The target is a response regulator from Nitrososphaerota, possibly just one domain of it.

Target sequence: MHIRWIGCLVLSGRLGSRLSNNDRIVSVVDDDIGTATLFHEALRQNIDGVLVFSFTDPVMAFEHFVENKENYALVIADLRMPGLNGLELLKKVKTSNPNVRTILMSAYNFEEDILFLKYMEEGIIDSTIEKPVTMNRLYQRVREELDVH

Starting binder sequence: DNDPDELLRVNIFVDDERDIVILKVFDKNGRLKGTIYLDEDGNVLVMGKLSAAQVRNIVDAARAVLQ

Folding the sequences together gives this model.
């Protein structure tokens, strides 16, 4: 058994610390737990110089982005999520900080979606990942976006 | 509904093989509200519906306990 019980805490929602200005945040947002976990593990082990924050709830992902927007470098969002879909999320992100890079993930071809095409043209979506994706292709796309200034 | 004054119960586990901390967060009724995975480098995965403030406070408290 490699998992040890440490203890229990009871907390209310007060107090927190800020990230340092040297931290670069990459987030992964996908309501599918398996995909969120897979991409989180892949990125934290293979992308240097970043902190990876991953969320299954897109509303929470945006809240975290707003609280930490000066540290955010990249948001990776799945297209189909309940509550706030990937197009809506990336629009909110880019409107809030135009310098943050954005990747939209989808399981199918969205090149004919009018809103998608508009957001690509407007720079709301910087690039895309079509699922299924190899881990090497994921790393390459993430590294490419992190090198843009 | 994320009430900032809501009392949350957090169960803390460590996976020594992966060097990660697992934080299972329960509401006042004992229902699982979310799970947070934290590694030694500060990477965080959040499952479920927590507020950003709740996650920050839980992570900070867990780090203090684990020091």
């Amino acid at each position: 058994m490699h998992i040890r019980w440490i203890g229990c805490l009871v907390l209310s929602g007060r107090l927190g610390s800020r990230l340092s200005n040297n931290d670069r945040i990459v987030s992964v947002v996908d309501d599918d737990i398996g995909t969120a976990t897979l991409f989180h593990e892949a990125l934290r082990q293979n992308i240097d110089g970043v902190l990876v924050f991953s969320f299954t709830d897109p509303v929470m992902a945006f809240e975290h982005f707003v609280e930490n927007k000066e540290n955010y470098a990249l948001v990776i969002a799945d297209l189909r999520m309940p509550g706030l879909n990937g197009l809506e999320l990336l629009k909110k992100v880019k409107t809030s900080n135009p310098n943050v890079r954005t990747i939209l993930m989808s399981a199918y071809n969205f090149e004919e979606d009018i809103l998608f095409l508009k957001y690509m043209e407007e720079g709301i979506i910087d690039s895309t990942i079509e699922k299924p994706v190899t881990m090497n292709r994921l790393y390459q796309r993430v590294r490419e976006e992190l090198d843009v200034h | 509904d994320n009430d900032p004054d809501e009392l949350l119960r957090v169960n803390i586990f460590v996976d020594d093989e992966r060097d990660i901390v697992i934080l299972k967060v329960f509401d006042k009724n004992g229902r699982l509200k979310g799970t947070i995975y934290l590694d030694e480098d500060g990477n965080v995965l959040v499952m479920g519906k927590l507020s950003a403030a709740q996650v920050r406070n839980i992570v900070d408290a867990a780090r203090a306990v684990l020091q």

All structures and effects described here come from computer predictions, not from measurements.

What happens when the binder's phenylalanine 13 is changed to tryptophan, methionine 47 to leucine and leucine 66 to glutamine? Predicted affinity rises, and this variant becomes the best design so far. Trp13, on the first strand, covers the target's Ile3, Arg4 and Trp5, as phenylalanine did. Leu47 keeps the target's Ile33 but loses Thr56, and Gln66 gives up Ile6. Elsewhere, the binder's Lys49 and Arg56 gain contacts with the target's Asp57 and Ser17. These may contribute, but no single mutation can be credited.

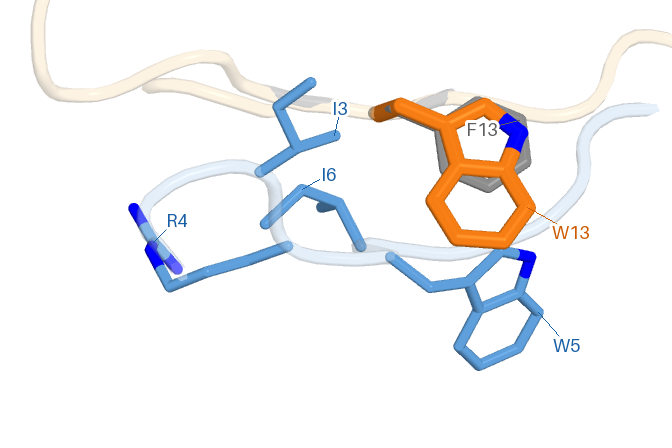
Phenylalanine 13 to tryptophan near the target's Ile3, Arg4, Trp5 and Ile6, with the old side chain gray, the new one orange and target residues blue. Only one of the repeated predictions is pictured each time, with dashes for its possible hydrogen bonds; a bond that most other predictions lack is treated as absent in the text.

How does the binder fare with tryptophan 13 to phenylalanine and, in the helix, isoleucine 58 to threonine? The modelled interaction gets stronger, so both mutations are carried forward. The smaller ring reaches the same target residues, suggesting that tryptophan's extra bulk is unnecessary. Thr58 only grazes the target's Leu11, which isoleucine pressed against, while the binder's Val10 now meets that leucine. A few other contacts disappear, leaving the gain only partly explained.

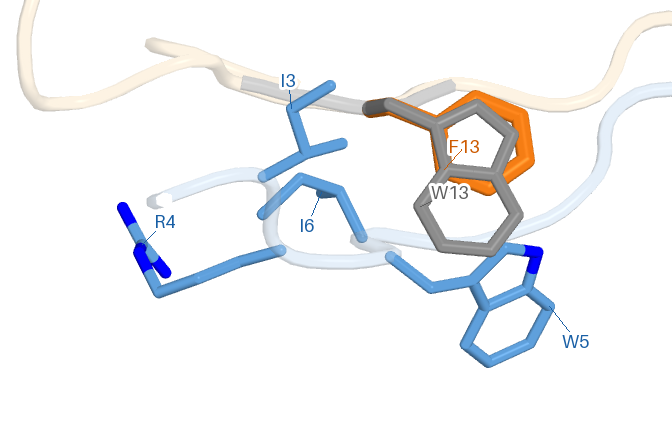
Tryptophan 13 to phenylalanine beside the target's Ile3, Arg4, Trp5 and Ile6.

What follows from valine 46 to isoleucine, on the fourth strand, with alanine 53 to methionine? Predicted affinity is lower than for the best design so far, and neither mutation is kept. Like valine, Ile46 forms backbone hydrogen bonds with the target's Ser54 and Thr56 and rests against Phe55 and Met60. Met53 brushes the target's Glu67. The contacts do not account for the decline.

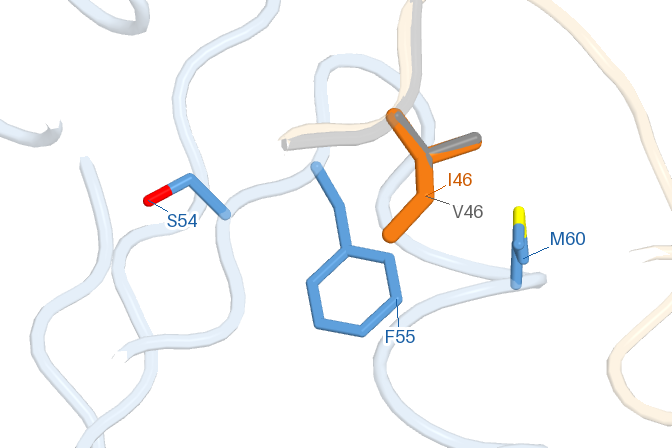
Valine 46 to isoleucine with the target's Ser54, Phe55 and Met60.

What is the effect of aspartate 19 to glycine together with threonine 58 to isoleucine? Predicted affinity falls, and the variant is set aside. Ile58 sits against the target's Leu11 again, but the binder's Val10 loses that contact, and its Asp16 no longer packs against the target's Arg4. This fits a preference for the smaller threonine. However, although position 19 has no lasting target contact, a flexible glycine there could also loosen the second strand.

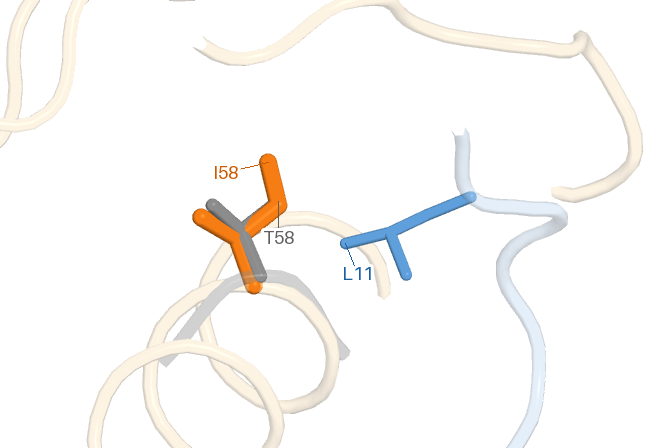
Threonine 58 to isoleucine next to the target's Leu11.

Suppose phenylalanine 13 goes to tyrosine and asparagine 43 to glutamate: what then? The modelled interaction gets much weaker, and the binder can no longer be placed reliably. In the best design so far, Asn43 lies against the target's Arg44 and hydrogen-bonds to the backbone of Val52. Glutamate is longer and lacks the amide hydrogen donor, so it may not suit that spot, though tyrosine's added hydroxyl could also be responsible.

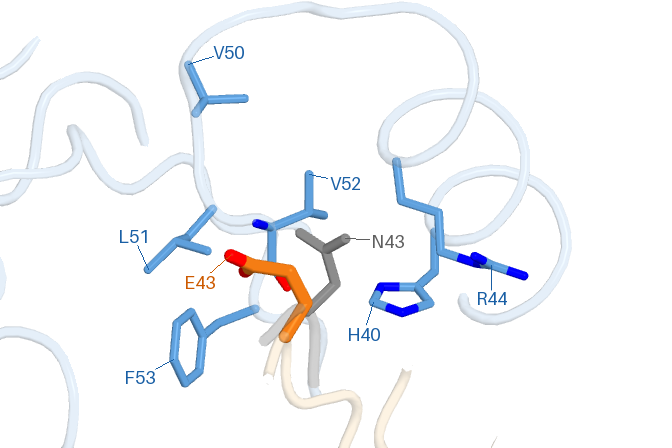
Asparagine 43 to glutamate, overlaid on the earlier design's pose, near the target's His40, Arg44 and Val52.

What comes of two loop mutations, aspartate 3 to glutamate and lysine 49 to arginine? Predicted affinity is about the same, so the best design so far stands. Neither acid at position 3 holds a contact with the target. Arg49 preserves lysine's salt bridge to the target's Asp57 and also reaches Val59, so either positive side chain appears to serve.

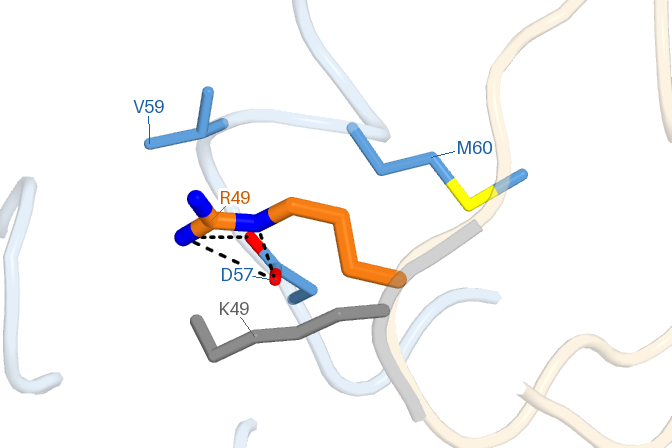
Lysine 49 to arginine beside the target's Asp57, Val59 and Met60.

How do valine 44 to isoleucine, alanine 53 to serine and valine 55 to proline affect the design? Predicted affinity falls sharply, with no dependable binding arrangement. Val44 had paired its backbone with the target's Val52 and Ser54 and leaned on Phe53, while Val55 met the target's Met60. Proline may distort the binder's helix, and isoleucine may crowd the strand pairing, but their effects cannot be separated.

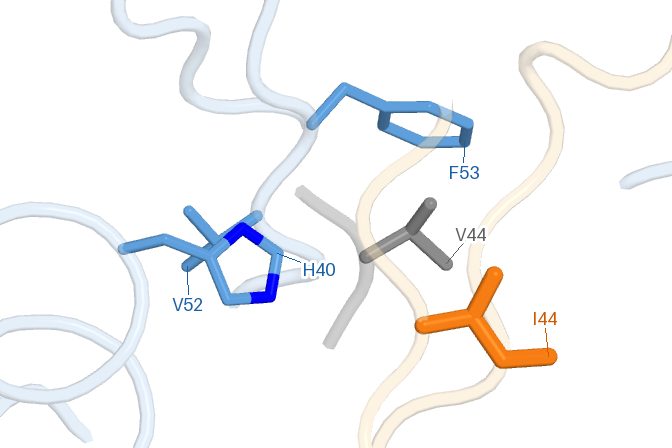
Valine 44 to isoleucine with the target's His40, Val52 and Phe53.

And valine 44 to leucine, combined with serine 51 to leucine? Predicted affinity is far lower, and the binder's position becomes uncertain. Both larger replacements for Val44 have now accompanied large losses, hinting at limited room beside the target's Phe53. Yet Ser51, which only skimmed the target's Met60 and Glu63, may matter too, since serine often stabilizes the start of a helix.

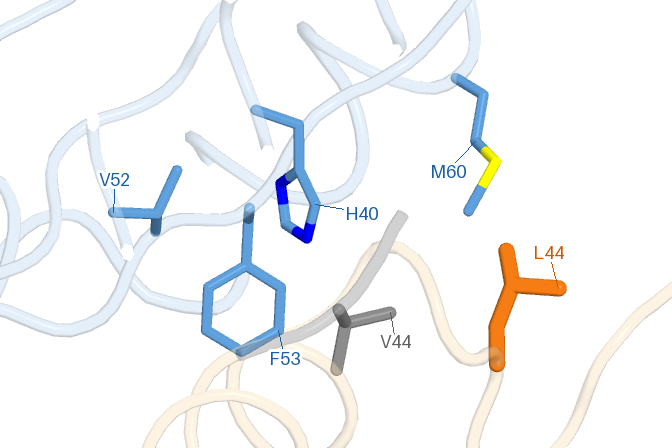
Valine 44 to leucine, superimposed on the earlier design's pose, near the target's His40, Val52, Phe53 and Met60.

What results from isoleucine 12 to leucine, asparagine 43 to serine and valine 46 to isoleucine? The modelled interaction gets weaker. Leu12 keeps its backbone hydrogen bonds to the target's Ile6 and Gly7 but loses Leu9. Ser43 retains the hydrogen bond to the target's Val52, while the binder's Ile46 and Val55 both lose Met60. A new salt bridge between the binder's Asp41 and the target's Arg44 apparently cannot offset the reduced hydrophobic packing.

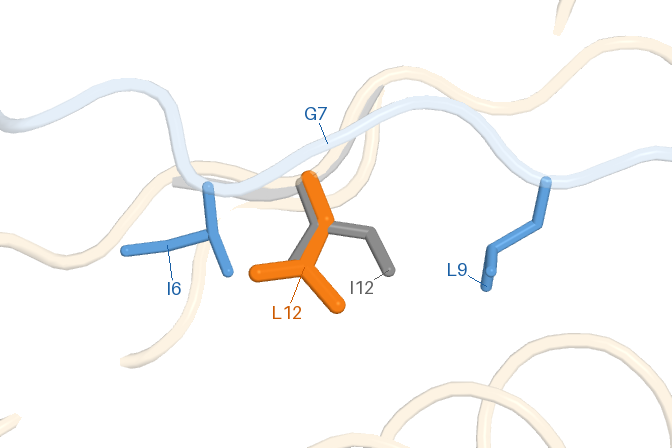
Isoleucine 12 to leucine beside the target's Ile6, Gly7 and Leu9.

Where does the design stand after valine 10 to methionine, asparagine 43 to phenylalanine and leucine 45 to threonine? Predicted affinity falls steeply, and no trustworthy complex emerges. Val10 had paired with the target's Leu9 and touched Leu11, and Leu45 had nestled against the target's Thr37, His40 and Ser54. Threonine is shorter and more polar than leucine, and phenylalanine cannot make the side-chain hydrogen bond of Asn43. Any of these mutations could contribute.

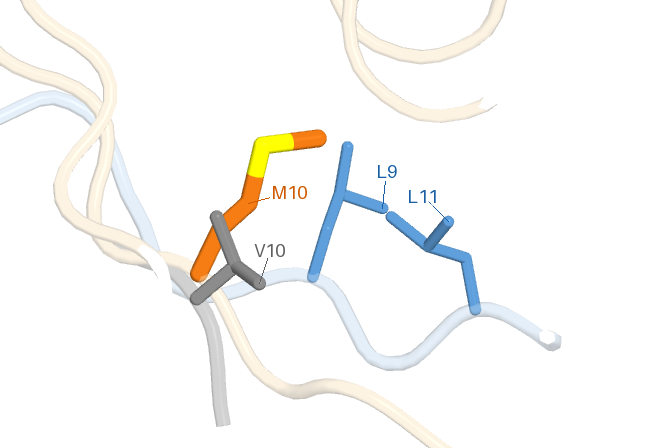
Valine 10 to methionine with the target's Leu9 and Leu11.

What about asparagine 11 to tyrosine with serine 51 to alanine? The modelled interaction gets far weaker, leaving the binder's placement unresolved. Asn11 only lightly touched the target's Trp5, Gly7 and Cys8, but a large ring might not fit beside the paired strands. Alanine also removes the Ser51 hydroxyl just before the binder's helix. Light contact need not mean that a position is free to change.

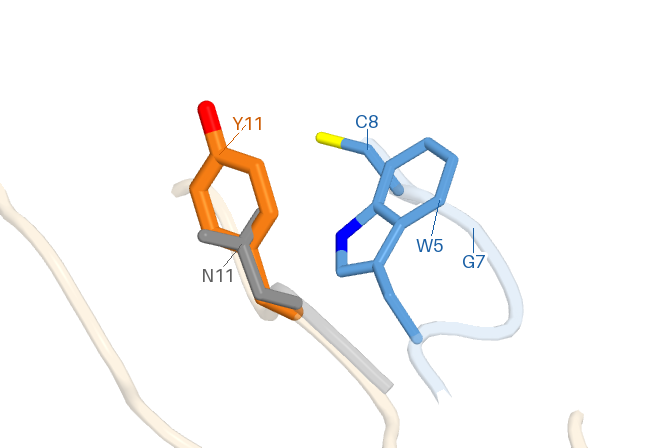
Asparagine 11 to tyrosine, laid over the earlier design's pose, near the target's Trp5, Gly7 and Cys8.

How does the binder respond to proline 4 to alanine and isoleucine 22 to glutamate? Predicted affinity is essentially unchanged, and the mutations are not adopted. Ala4 loses proline's faint contact with the target's Gly13 and Arg14, and Glu22 no longer meets the target's Ile3. The binder's Asp16 also loses its backbone bond to the target's His2. These contacts seem to be dispensable.

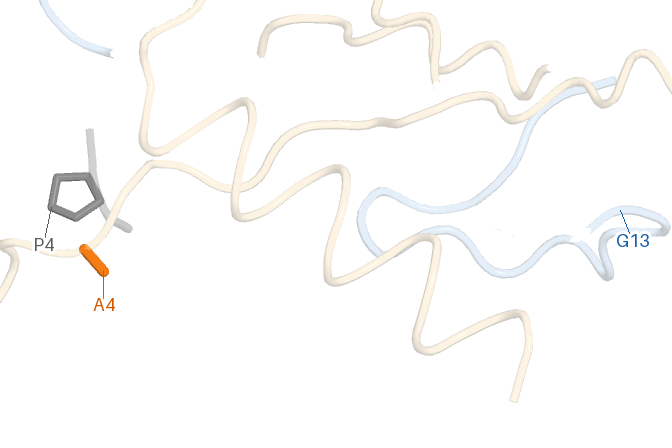
Proline 4 to alanine near the target's Gly13.

What do aspartate 41 to leucine, asparagine 43 to methionine and alanine 62 to methionine do together? Predicted affinity is much lower, with no reliable pose. Asp41 and Ala62 had only slight contact with the target's Leu51 and Leu9, respectively. Methionine at 43 forfeits the side-chain hydrogen bond to the target's Val52. Glutamate, phenylalanine and methionine here all accompany larger losses than serine, suggesting a need for a small polar residue, though none was tried alone.

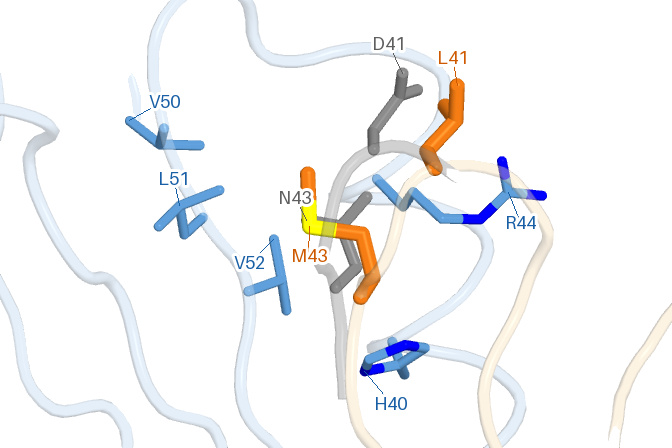
Asparagine 43 to methionine and aspartate 41 to leucine near the target's His40, Arg44, Leu51 and Val52.

What is the outcome of isoleucine 12 to lysine and arginine 56 to lysine? Predicted affinity falls. Lys12 maintains the backbone pairing but loses the target's Leu9 and brings a charge to a hydrophobic patch. On the helix, Lys56 touches the target's Ser17 instead of Arg18 and lacks arginine's salt bridge to Glu67, perhaps because its reach is shorter. Either loss could explain the result.

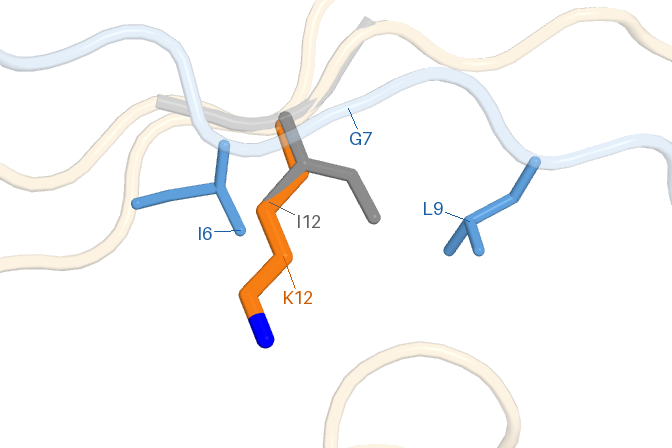
Isoleucine 12 to lysine with the target's Ile6, Gly7 and Leu9.

How do isoleucine 22 to methionine, leucine 45 to isoleucine and lysine 49 to alanine play out? The modelled interaction gets considerably weaker, and the binder finds no convincing position. Alanine cannot form the salt bridge to the target's Asp57, and isoleucine branches closer to the backbone than leucine, which may spoil the fit against the target's Thr37 and His40. Position 22 is a less likely cause, having already tolerated glutamate.

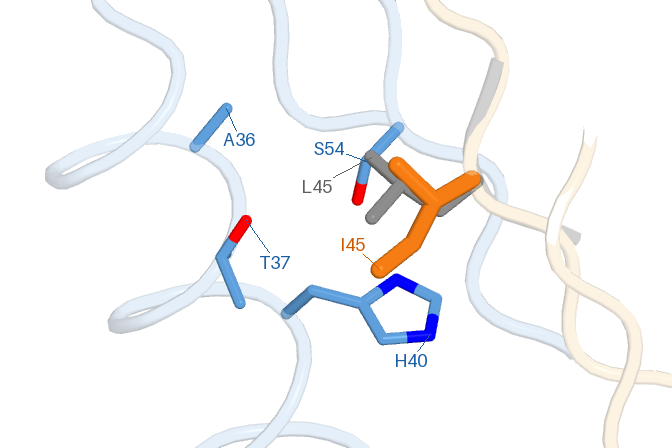
Leucine 45 to isoleucine beside the target's Ala36, Thr37, His40 and Ser54.

What happens with isoleucine 12 to alanine, glycine 42 to serine and valine 46 to isoleucine? Predicted affinity is lower. Ser42 stays in slight contact with the target's Leu51 and Phe53, and Ile46 keeps valine's partners. Ala12, like leucine and lysine before it, misses the target's Leu9, suggesting that isoleucine's shape suits this site. Still, every variant carrying Ile46 has also declined, so the cause remains uncertain.

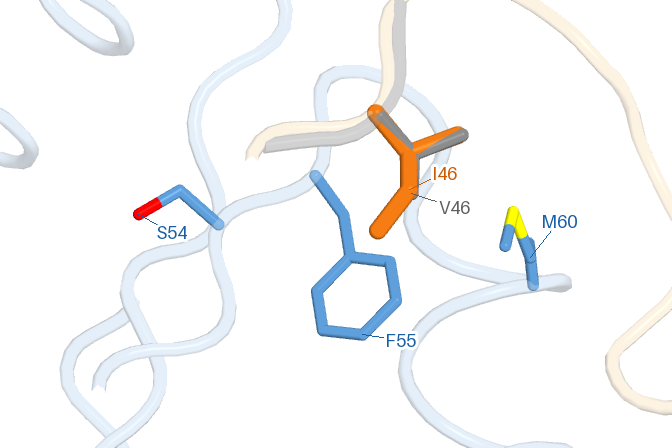
Valine 46 to isoleucine near the target's Ser54, Phe55 and Met60.

What if leucine 7 goes to tyrosine and leucine 45 to isoleucine? Predicted affinity falls a long way. Tyr7, on the first strand, keeps the target's Val10 but loses Ser12. Ile45 still meets the target's Thr37, His40 and Ser54, and a few contacts appear elsewhere. These changes do little to explain so large a loss, though touching the same residues does not guarantee an equally good fit.

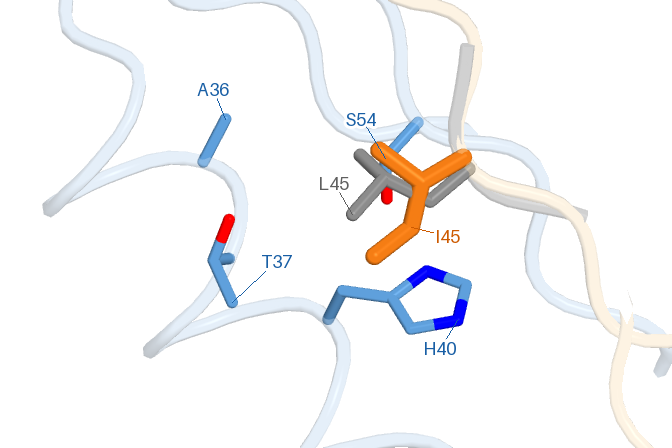
Leucine 45 to isoleucine with the target's Ala36, Thr37, His40 and Ser54.

How does the design fare with isoleucine 20 to glutamine, aspartate 41 to serine and leucine 45 to valine? The modelled interaction gets much weaker, and the complex cannot be predicted with confidence. Ile20 and Asp41 were only marginally in contact with the target. Valine, like threonine and isoleucine, branches at its first side-chain carbon, and all accompany large losses at position 45. Leucine's shape probably matters, although other mutations were always present.

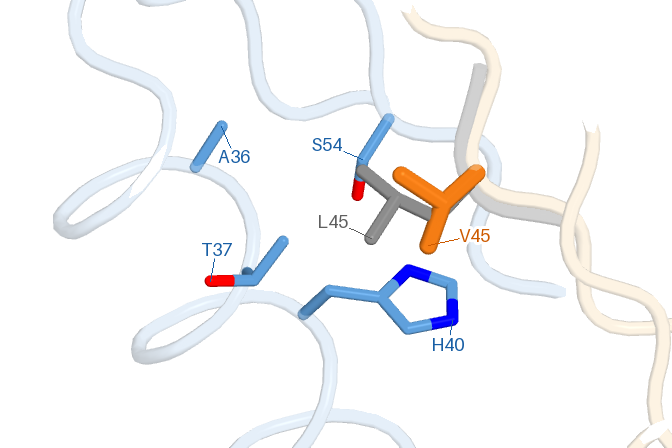
Leucine 45 to valine near the target's Ala36, Thr37, His40 and Ser54.

What follows from leucine 47 to isoleucine and alanine 64 to arginine? Predicted affinity rises, and both mutations are kept. Ile47 holds on to the target's Ile33 and regains Thr56, and its branching generally suits a strand. Arg64 makes no lasting target contact, but elsewhere on the helix Arg56 meets the target's Ser17 and Asp60 hydrogen-bonds to it. Either mutation, or both, may underlie the gain.

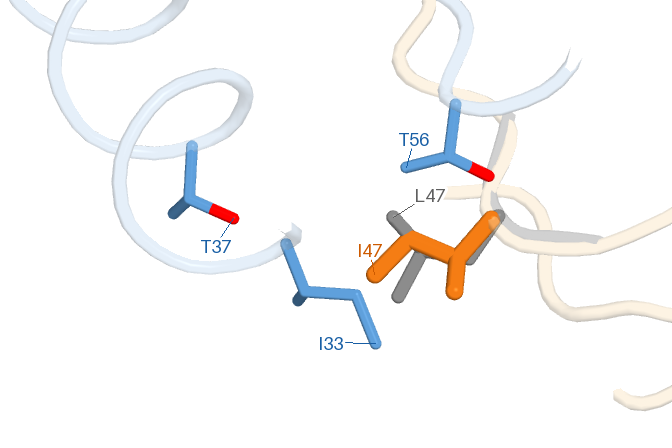
Leucine 47 to isoleucine beside the target's Ile33, Thr37 and Thr56.

This variant is the best overall, with far higher predicted affinity than the start and a confidently modelled interface. It differs from the start by methionine 47 to isoleucine, isoleucine 58 to threonine, alanine 64 to arginine and leucine 66 to glutamine.

Final binder sequence: DNDPDELLRVNIFVDDERDIVILKVFDKNGRLKGTIYLDEDGNVLVIGKLSAAQVRNTVDAARRVQQ

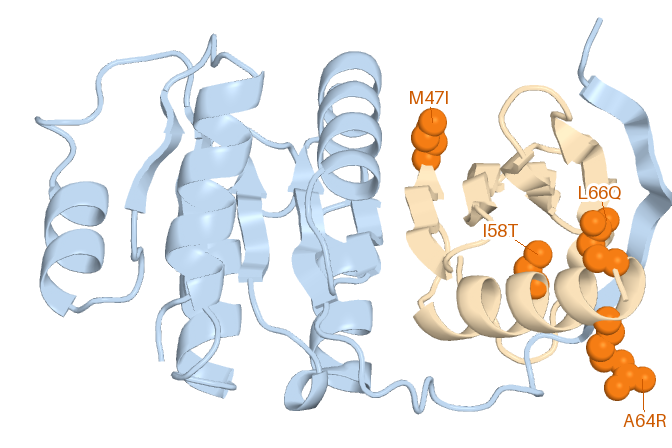
The final complex, with the target pale blue, the binder pale orange and side chains that differ from the start shown as orange spheres.

The predictions favor a binder that pairs its first strand with the target's Arg4 to Leu11 and its fourth with the target's Val52 to Thr56. On the first, they favor hydrophobic Leu7, Val10 and Ile12, with Ile12 reaching the target's Leu9, and an aromatic Phe13 over the target's Ile3 to Trp5. On the fourth, they favor small polar Asn43, compact Val44 and Val46, Leu45 against the target's Thr37 and His40, and Ile47 against its Ile33 and Thr56. Around these, the preferred binder has a positive residue at 49 for the target's Asp57, Arg56 for its Glu67, and a small Thr58 beside its Leu11.

Although the evidence comes from combined mutations, the predictions argue against bulkier residues at binder positions 11, 43, 44 and 46, replacing Ile12, Leu45 or Ser51, and putting proline in the helix.